Client: The target is the ribonuclease P protein component from the Patescibacteria group: MLAKKYRLTRQNDFDKVFKNGRSFFNKEVGVKYANNDLDYSRFGFVVSNKISKKATERNKIKRRLREVIRLDFPKIKKGVDTVVVARTGIGELGYKEIEERVITCLKRLRLLN

The starting minibinder is: MRIVRVVTDFDAGGRRERIVRATIREAGRDAVAFARSVDRLLGDVEASVVWTIEYDDGTFEQYHPTKRKSEPGSFADHIRRNLPTHQ

The two are predicted to dock like this:
């Protein structure tokens, strides 16, 4: 599980990423980011009710997205607040496919070392 | 991947407008023109610009240029400095 230090939890931090910054979206996921003033990066995860009305399913998707970030953490640029957004169609993907989609977004945004 | 359209969403004082262009250059001109109009309004109007660049594979990017109050220059100059640079 990603350590609490590296998690975006406050709405104000999410709002800053959504209002200011850059994003890249494919069919199943999107990534939004903004520079922060820290020497480390933080991560947030969004899975809306439009993806699934079942909280257990949304939590499962969120856990998978966190795990992708946790495992790829050493490759990710420091100093950014990043939000990973689930999109319609993500429920059809296996874990490796989700990872590929997230990595593609990170590469397009130049967030991988 | 190829850009198929660039969508610019403008908001000034709650009045919203959307313009669709084929290129980033065209969208940039629209955004600068919009920003110049905002600069002429003596600071009475909140305004924003959002660009969405759509690609032929269904992917897209979004840019939200933000001018900090401490940053020098006009809103038009800020927009000009923050236009998307890749195509």
């Amino acid at each position: 599980m990603l350590a609490k230090k590296y998690r975006l939890t406050r709405q104000n931090d999410f709002d800053k990423v959504f209002k200011n910054g850059r994003s890249f979206f494919n069919k199943e996921v999107g990534v939004k980011y903004a520079n922060n003033d820290l020497d480390y990066s933080r991560f947030g995860f969004v899975v809306s009710n439009k993806i699934s009305k079942k909280a257990t399913e949304r939590n499962k998707i969120k856990r998978r997205l966190r795990e992708v970030i946790r495992l790829d953490f050493p490759k990710i640029k420091k100093g950014v607040d990043t939000v990973v957004v689930a999109r319609t169609g993500i429920g059809e993907l296996g874990y490796k496919e989700i990872e590929e989609r997230v990595i593609t977004c990170l590469k397009r945004l130049r967030l991988l070392n | 991947m190829r850009i198929v359209r660039v969508v610019t969403d403008f908001d000034a004082g709650g009045r919203r407008e959307r313009i669709v262009r084929a290129t980033i250059r065209e969208a940039g001109r629209d955004a600068v023109a919009f920003a110049r109009s905002v600069d002429r309004l003596l600071g009475d109007v909140e305004a924003s610009v959002v660009w969405t660049i759509e690609y032929d594979d269904g992917t897209f990017e979004q840019y939200h240029p933000t001018k900090r109050k401490s940053e020098p220059g006009s809103f038009a100059d800020h927009i000009r400095r923050n236009l998307p640079t890749h195509q």

Consultant: Every structure and binding outcome here is computed rather than measured.

Client: Does H64S+N82F in the binder increase binding, decrease it or leave it unchanged?

Consultant: Predicted binding increases, making this variant the current lead. On binder strand 4, H64 rests against target K19 and N20; the smaller S64 instead hydrogen-bonds to the backbone of target F18 and G21. On helix 2, F82 reaches target N20 and R22, where N82 has no lasting contact. Either replacement could account for the gain.

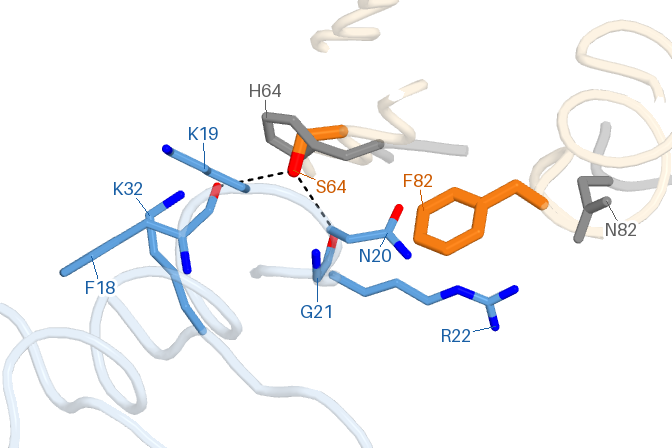
H64S+N82F near target F18 through R22 and K32, with old side chains gray, new ones orange and target residues blue. Throughout, dashed lines are the polar contacts of just the one model drawn; only those that persist from model to model count as bonds in the text.

Client: Is complex formation favoured or disfavoured by G43R+Y63H?

Consultant: Strongly disfavoured, in the prediction. In the lead, loop residue G43 has no stable target contact, while Y63 lies against target R22. The variant cannot be placed reliably, and the two effects cannot be separated.

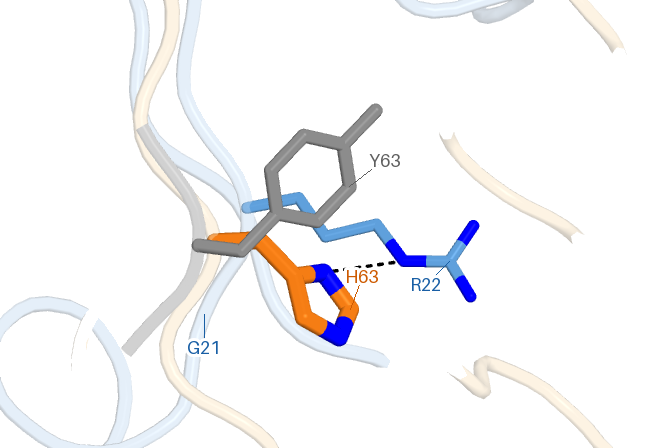
Y63H beside target G21 and R22.

Client: I only have budget for variants that improve binding. Does T59N+Y63E qualify?

Consultant: It doesn't; predicted binding drops sharply, and no dependable arrangement emerges. Losing T59's methyl group near target F24 and N26, or Y63's ring against target R22, may remove useful packing.

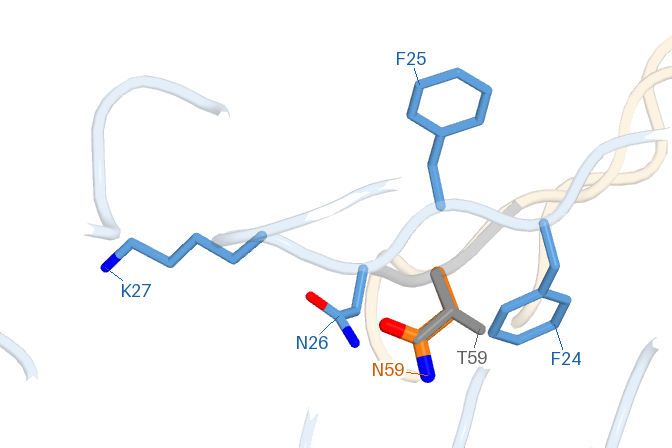
T59N beside target F24, F25, N26 and K27.

Client: What is the expected outcome of A33R relative to the current lead?

Consultant: Likely comparable, so A33 stays. Neither alanine nor arginine at this helix 1 position consistently touches the target.

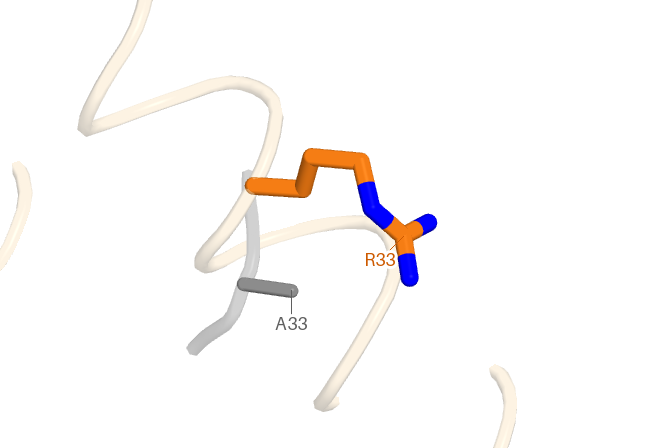
A33R, with no target residue close enough to draw.

Client: Does L42F+P65L improve recognition of the target?

Consultant: Yes, modelled recognition improves, and both replacements carry forward. Position 42 stays out of contact. P65 only grazes target K19 and N20, whereas L65 and its neighbour T66 form backbone hydrogen bonds with K19, although S64 loses its side-chain bonds. Proline lacks a backbone NH, so removing it plausibly helps strand pairing, but its share is not isolated.

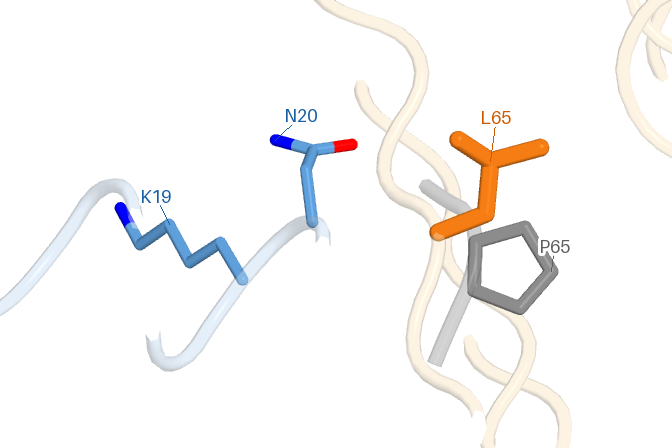
P65L beside target K19 and N20.

Client: How would you classify the effect of Y63H alone on binding?

Consultant: Increased, by prediction; this becomes the current lead. Histidine keeps a ring against target R22 and adds a hydrogen bond, which an unprotonated ring nitrogen can accept from arginine. The earlier loss with G43R+Y63H may therefore reflect G43R or the different background.

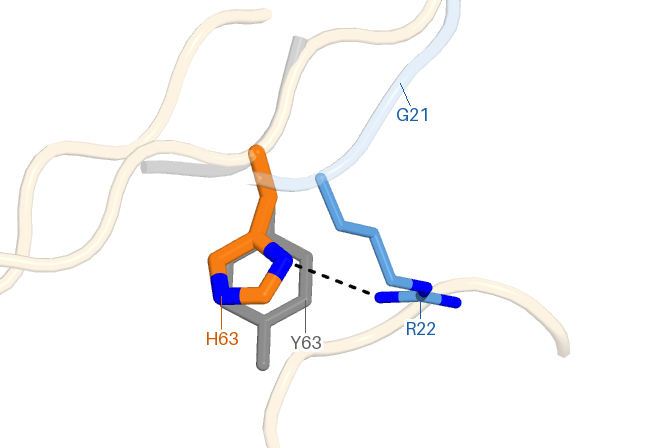
Y63H near target G21 and R22.

Client: Does F60L+S64L favour or disfavour the complex?

Consultant: It heavily disfavours the modelled complex, leaving the binder's placement uncertain. In the lead, F60 lies against target F25 and R87, and S64 pairs with the backbone of target G21. Leucine may be a poor substitute for the flat ring at 60, too bulky at 64, or both.

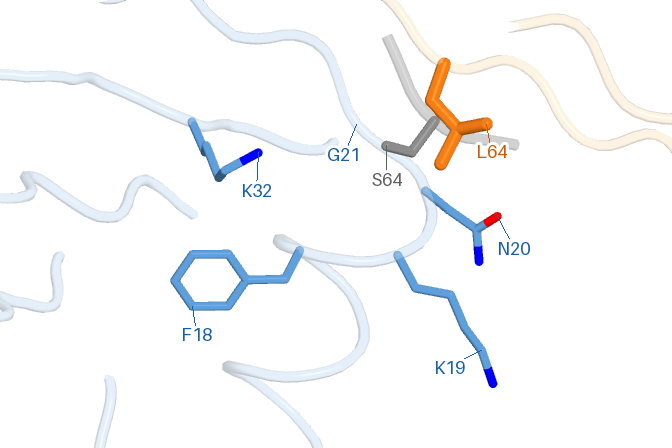
S64L near target F18 through G21 and K32.

Client: Does F82L earn a place in my budget?

Consultant: No; expected binding falls steeply. L82 retains the packing and backbone hydrogen bond with target R22, but binder H63 loses its bond to that arginine, while S64 gains bonds to target F18 and K19. The phenyl ring may position R22 better, though these contacts hardly explain so large a loss.

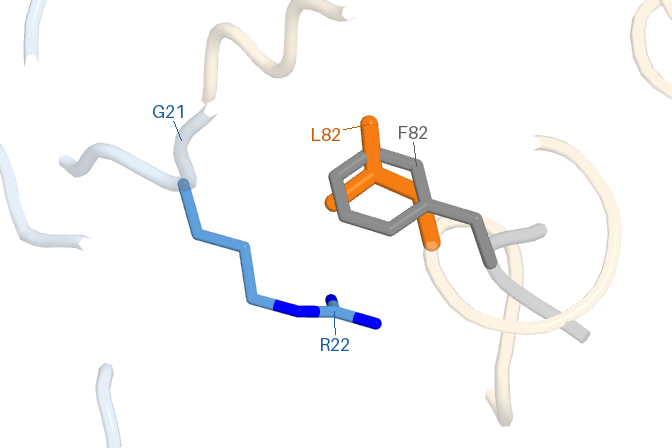
F82L beside target G21 and R22.

Client: What should I expect from Q62S+H63W against the current lead?

Consultant: Likely much impaired binding. S62 keeps the backbone pairing with target S23 and adds a hydrogen bond there. However, W63 touches target R22 without histidine's hydrogen bond, and binder F82 no longer rests on R22. The larger indole may disrupt this cluster, although Q62S could contribute.

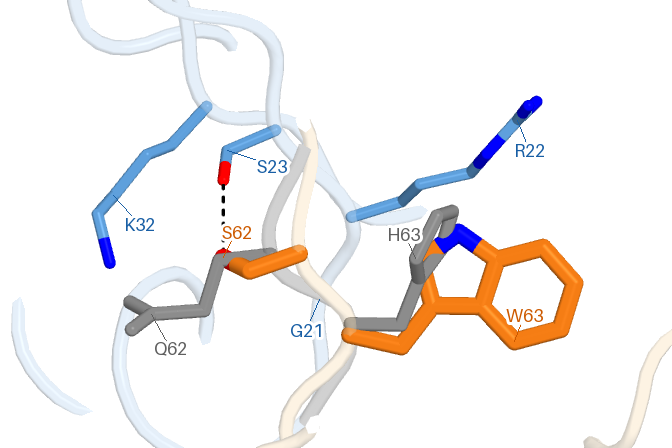
Q62S+H63W near target G21, R22, S23 and K32.

Client: Is the target better recognised with Q62S+L65I?

Consultant: No, predicted recognition worsens. S62 preserves the backbone bonds to target S23, and I65, like leucine, only brushes target K19 and N20. Elsewhere, binder S64 gains a hydrogen bond to target K32 while H63 loses its bond to target R22, suggesting an indirect cost.

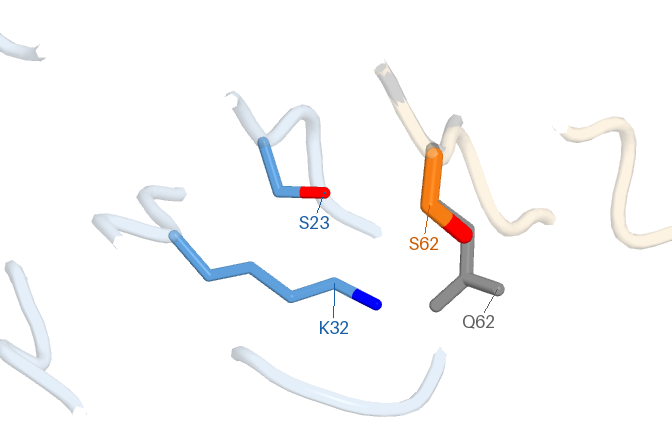
Q62S beside target S23 and K32.

Client: Is binding increased, decreased or unchanged by T66M+L83A?

Consultant: Increased in the prediction, so this becomes the current lead. T66 hydrogen-bonds to the backbone of target K19; M66 pairs backbone to backbone with K19 and also lies against it, keeping the bond to target N20. Flexible methionine plausibly suits lysine's hydrocarbon stem. A83 gives up a marginal contact with target R22, and neither replacement can take sole credit.

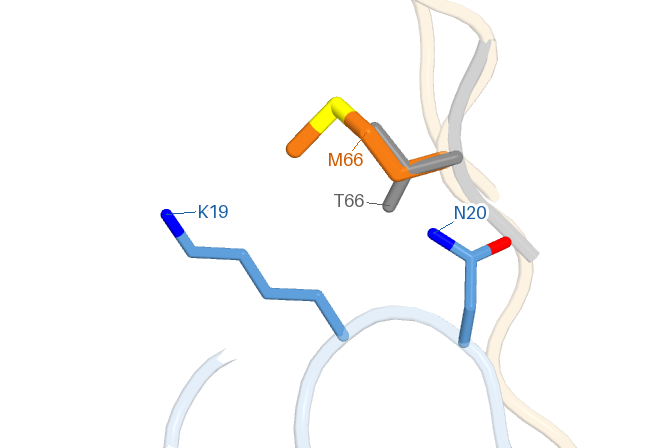
T66M beside target K19 and N20.

Client: Is complex formation favoured by Y55N+L65A?

Consultant: It is predicted to be strongly disfavoured. Y55, on strand 3, hydrogen-bonds to target R108; the shorter N55 merely skims target F24. Position 65 remains peripheral, but binder F82 shifts from target R22 to N20. Losing these contacts with the two arginines may explain the decline.

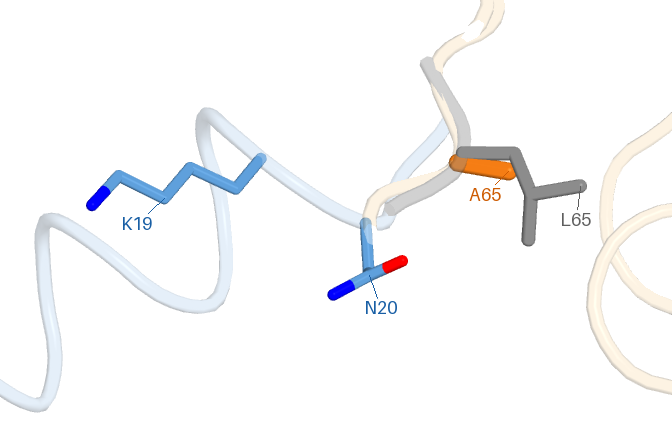
L65A beside target K19 and N20.

Client: Would T23S+F82L qualify for my budget?

Consultant: It wouldn't; computed binding goes far down. Binder position 23 has no persistent contact either way. L82 loses phenylalanine's hold on target R22, and M66 loses its backbone pairing with target K19. Given the result for F82L alone, that replacement is the likelier cause.

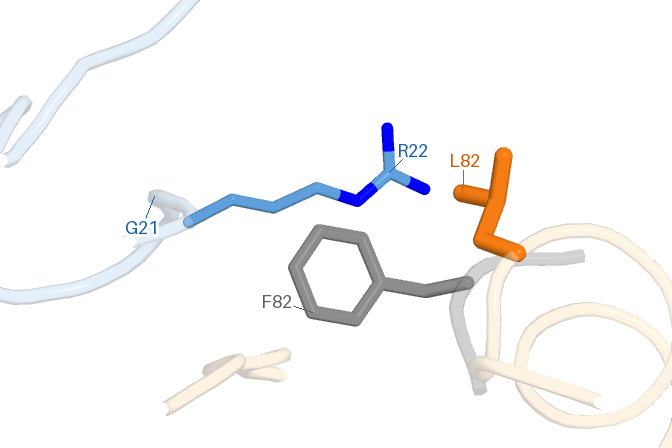
F82L near target G21 and R22.

Client: How is T8G+A12V expected to compare with the current lead?

Consultant: Likely far weaker. Neither strand 1 position engages the target before or after, yet H63 loses its hydrogen bond to target R22, and M66 its pairing and packing with target K19. Glycine often destabilises strands, so a disturbed fold is possible, but direct contacts offer no explanation.

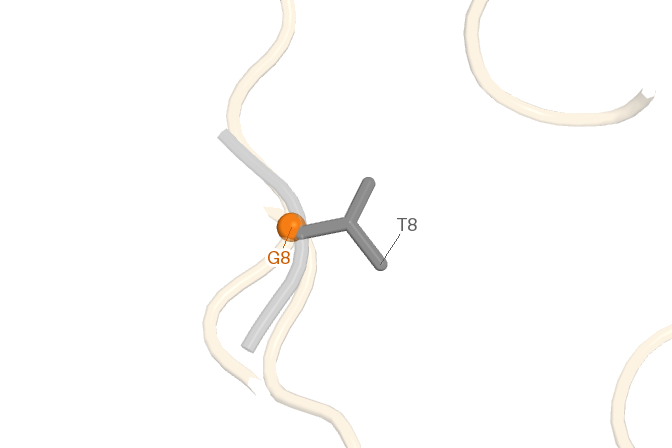
T8G, with no target residue near enough to show.

Client: Does E61V+L65P confer better recognition?

Consultant: No, predicted recognition worsens greatly, with no trustworthy placement. E61 lies against target F24 and forms a salt bridge with target R108, which valine cannot make. Proline also removes a backbone NH from strand 4. Either could matter.

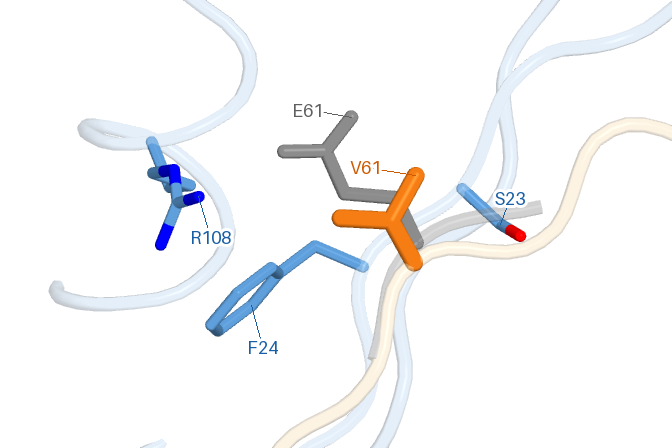
E61V beside target S23, F24 and R108.

Client: Does F82S raise binding, lower it or leave it alone?

Consultant: It greatly lowers predicted binding. S82 loses contact with target R22, and binder H63's hydrogen bond to R22 also disappears. A regained backbone bond between L65 and target K19 does not compensate. As with leucine, the result suggests that the aromatic ring matters.

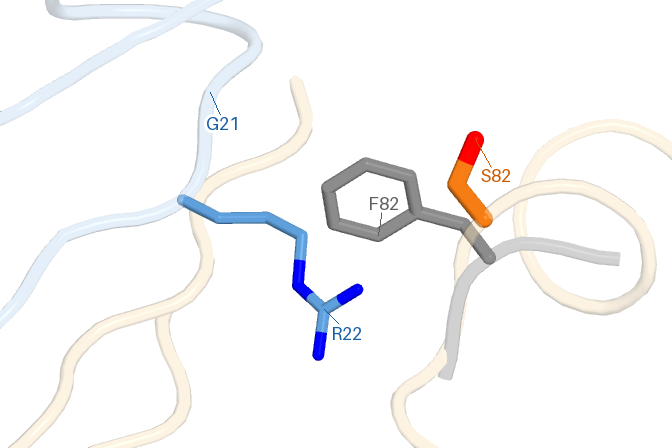
F82S beside target G21 and R22.

Client: Is the complex favoured or disfavoured by F60V+L65V?

Consultant: Strongly disfavoured in the modelling, which finds no convincing arrangement. Valine probably cannot cover target F25 and R87 as F60 does. L65 has only glancing contacts, but its replacement cannot be cleared of blame.

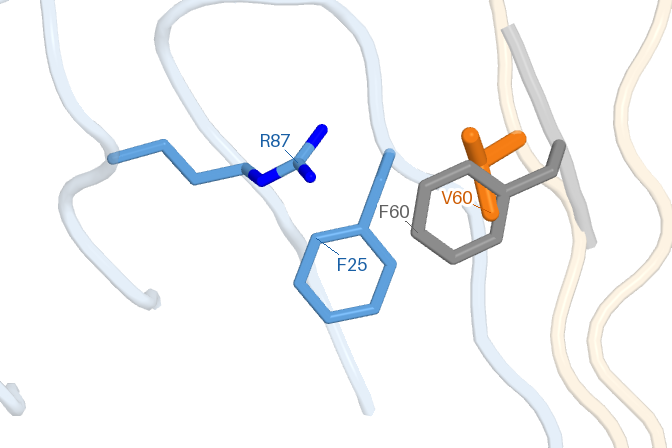
F60V beside target F25 and R87.

Client: Which design comes out best overall?

Consultant: The one carrying L42F+Y63H+H64S+P65L+T66M+N82F+L83A. It is predicted to bind far better than the start, with a confidently modelled interface: MRIVRVVTDFDAGGRRERIVRATIREAGRDAVAFARSVDRLFGDVEASVVWTIEYDDGTFEQHSLMKRKSEPGSFADHIRRFAPTHQ

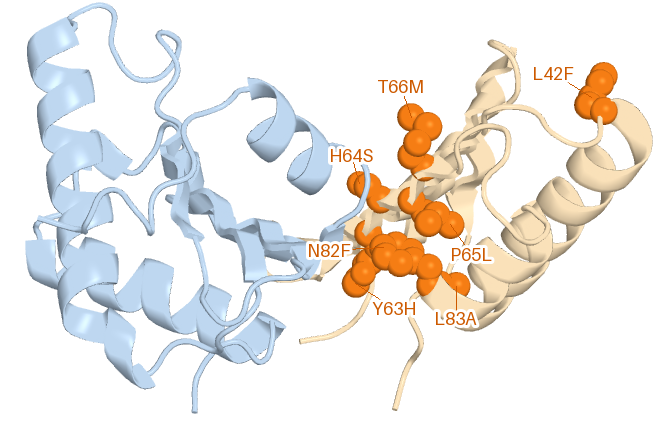
The whole final complex, with the target pale blue, the binder pale orange and side chains that differ from the start as orange spheres.

Client: What does this target want from a binder?

Consultant: The predictions favour a strand that pairs with the target's backbone, joining binder positions 60, 62, 64 and 66 to target F25, S23, G21 and K19 respectively. Along it, the preferred design has aromatic F60 against target F25 and R87, glutamine at 62, small polar S64, leucine rather than proline at 65, and long, nonpolar M66 against target K19. Those preferences come from paired replacements, so each is tentative.

Two target arginines appear to anchor the rest. R108 meets acidic E61 and hydrogen-bonding Y55 on the binder, while binder T59 and E61 cover target F24. Target R22 has the clearest evidence, from single replacements: it favours a hydrogen-bonding histidine at 63 and a phenyl ring at 82. The predictions argue against leucine or serine at 82 and, less directly, against aliphatic residues at 60, bulk at 64, tryptophan or glutamate at 63, removing the partners of target R108, and glycine within a supporting strand.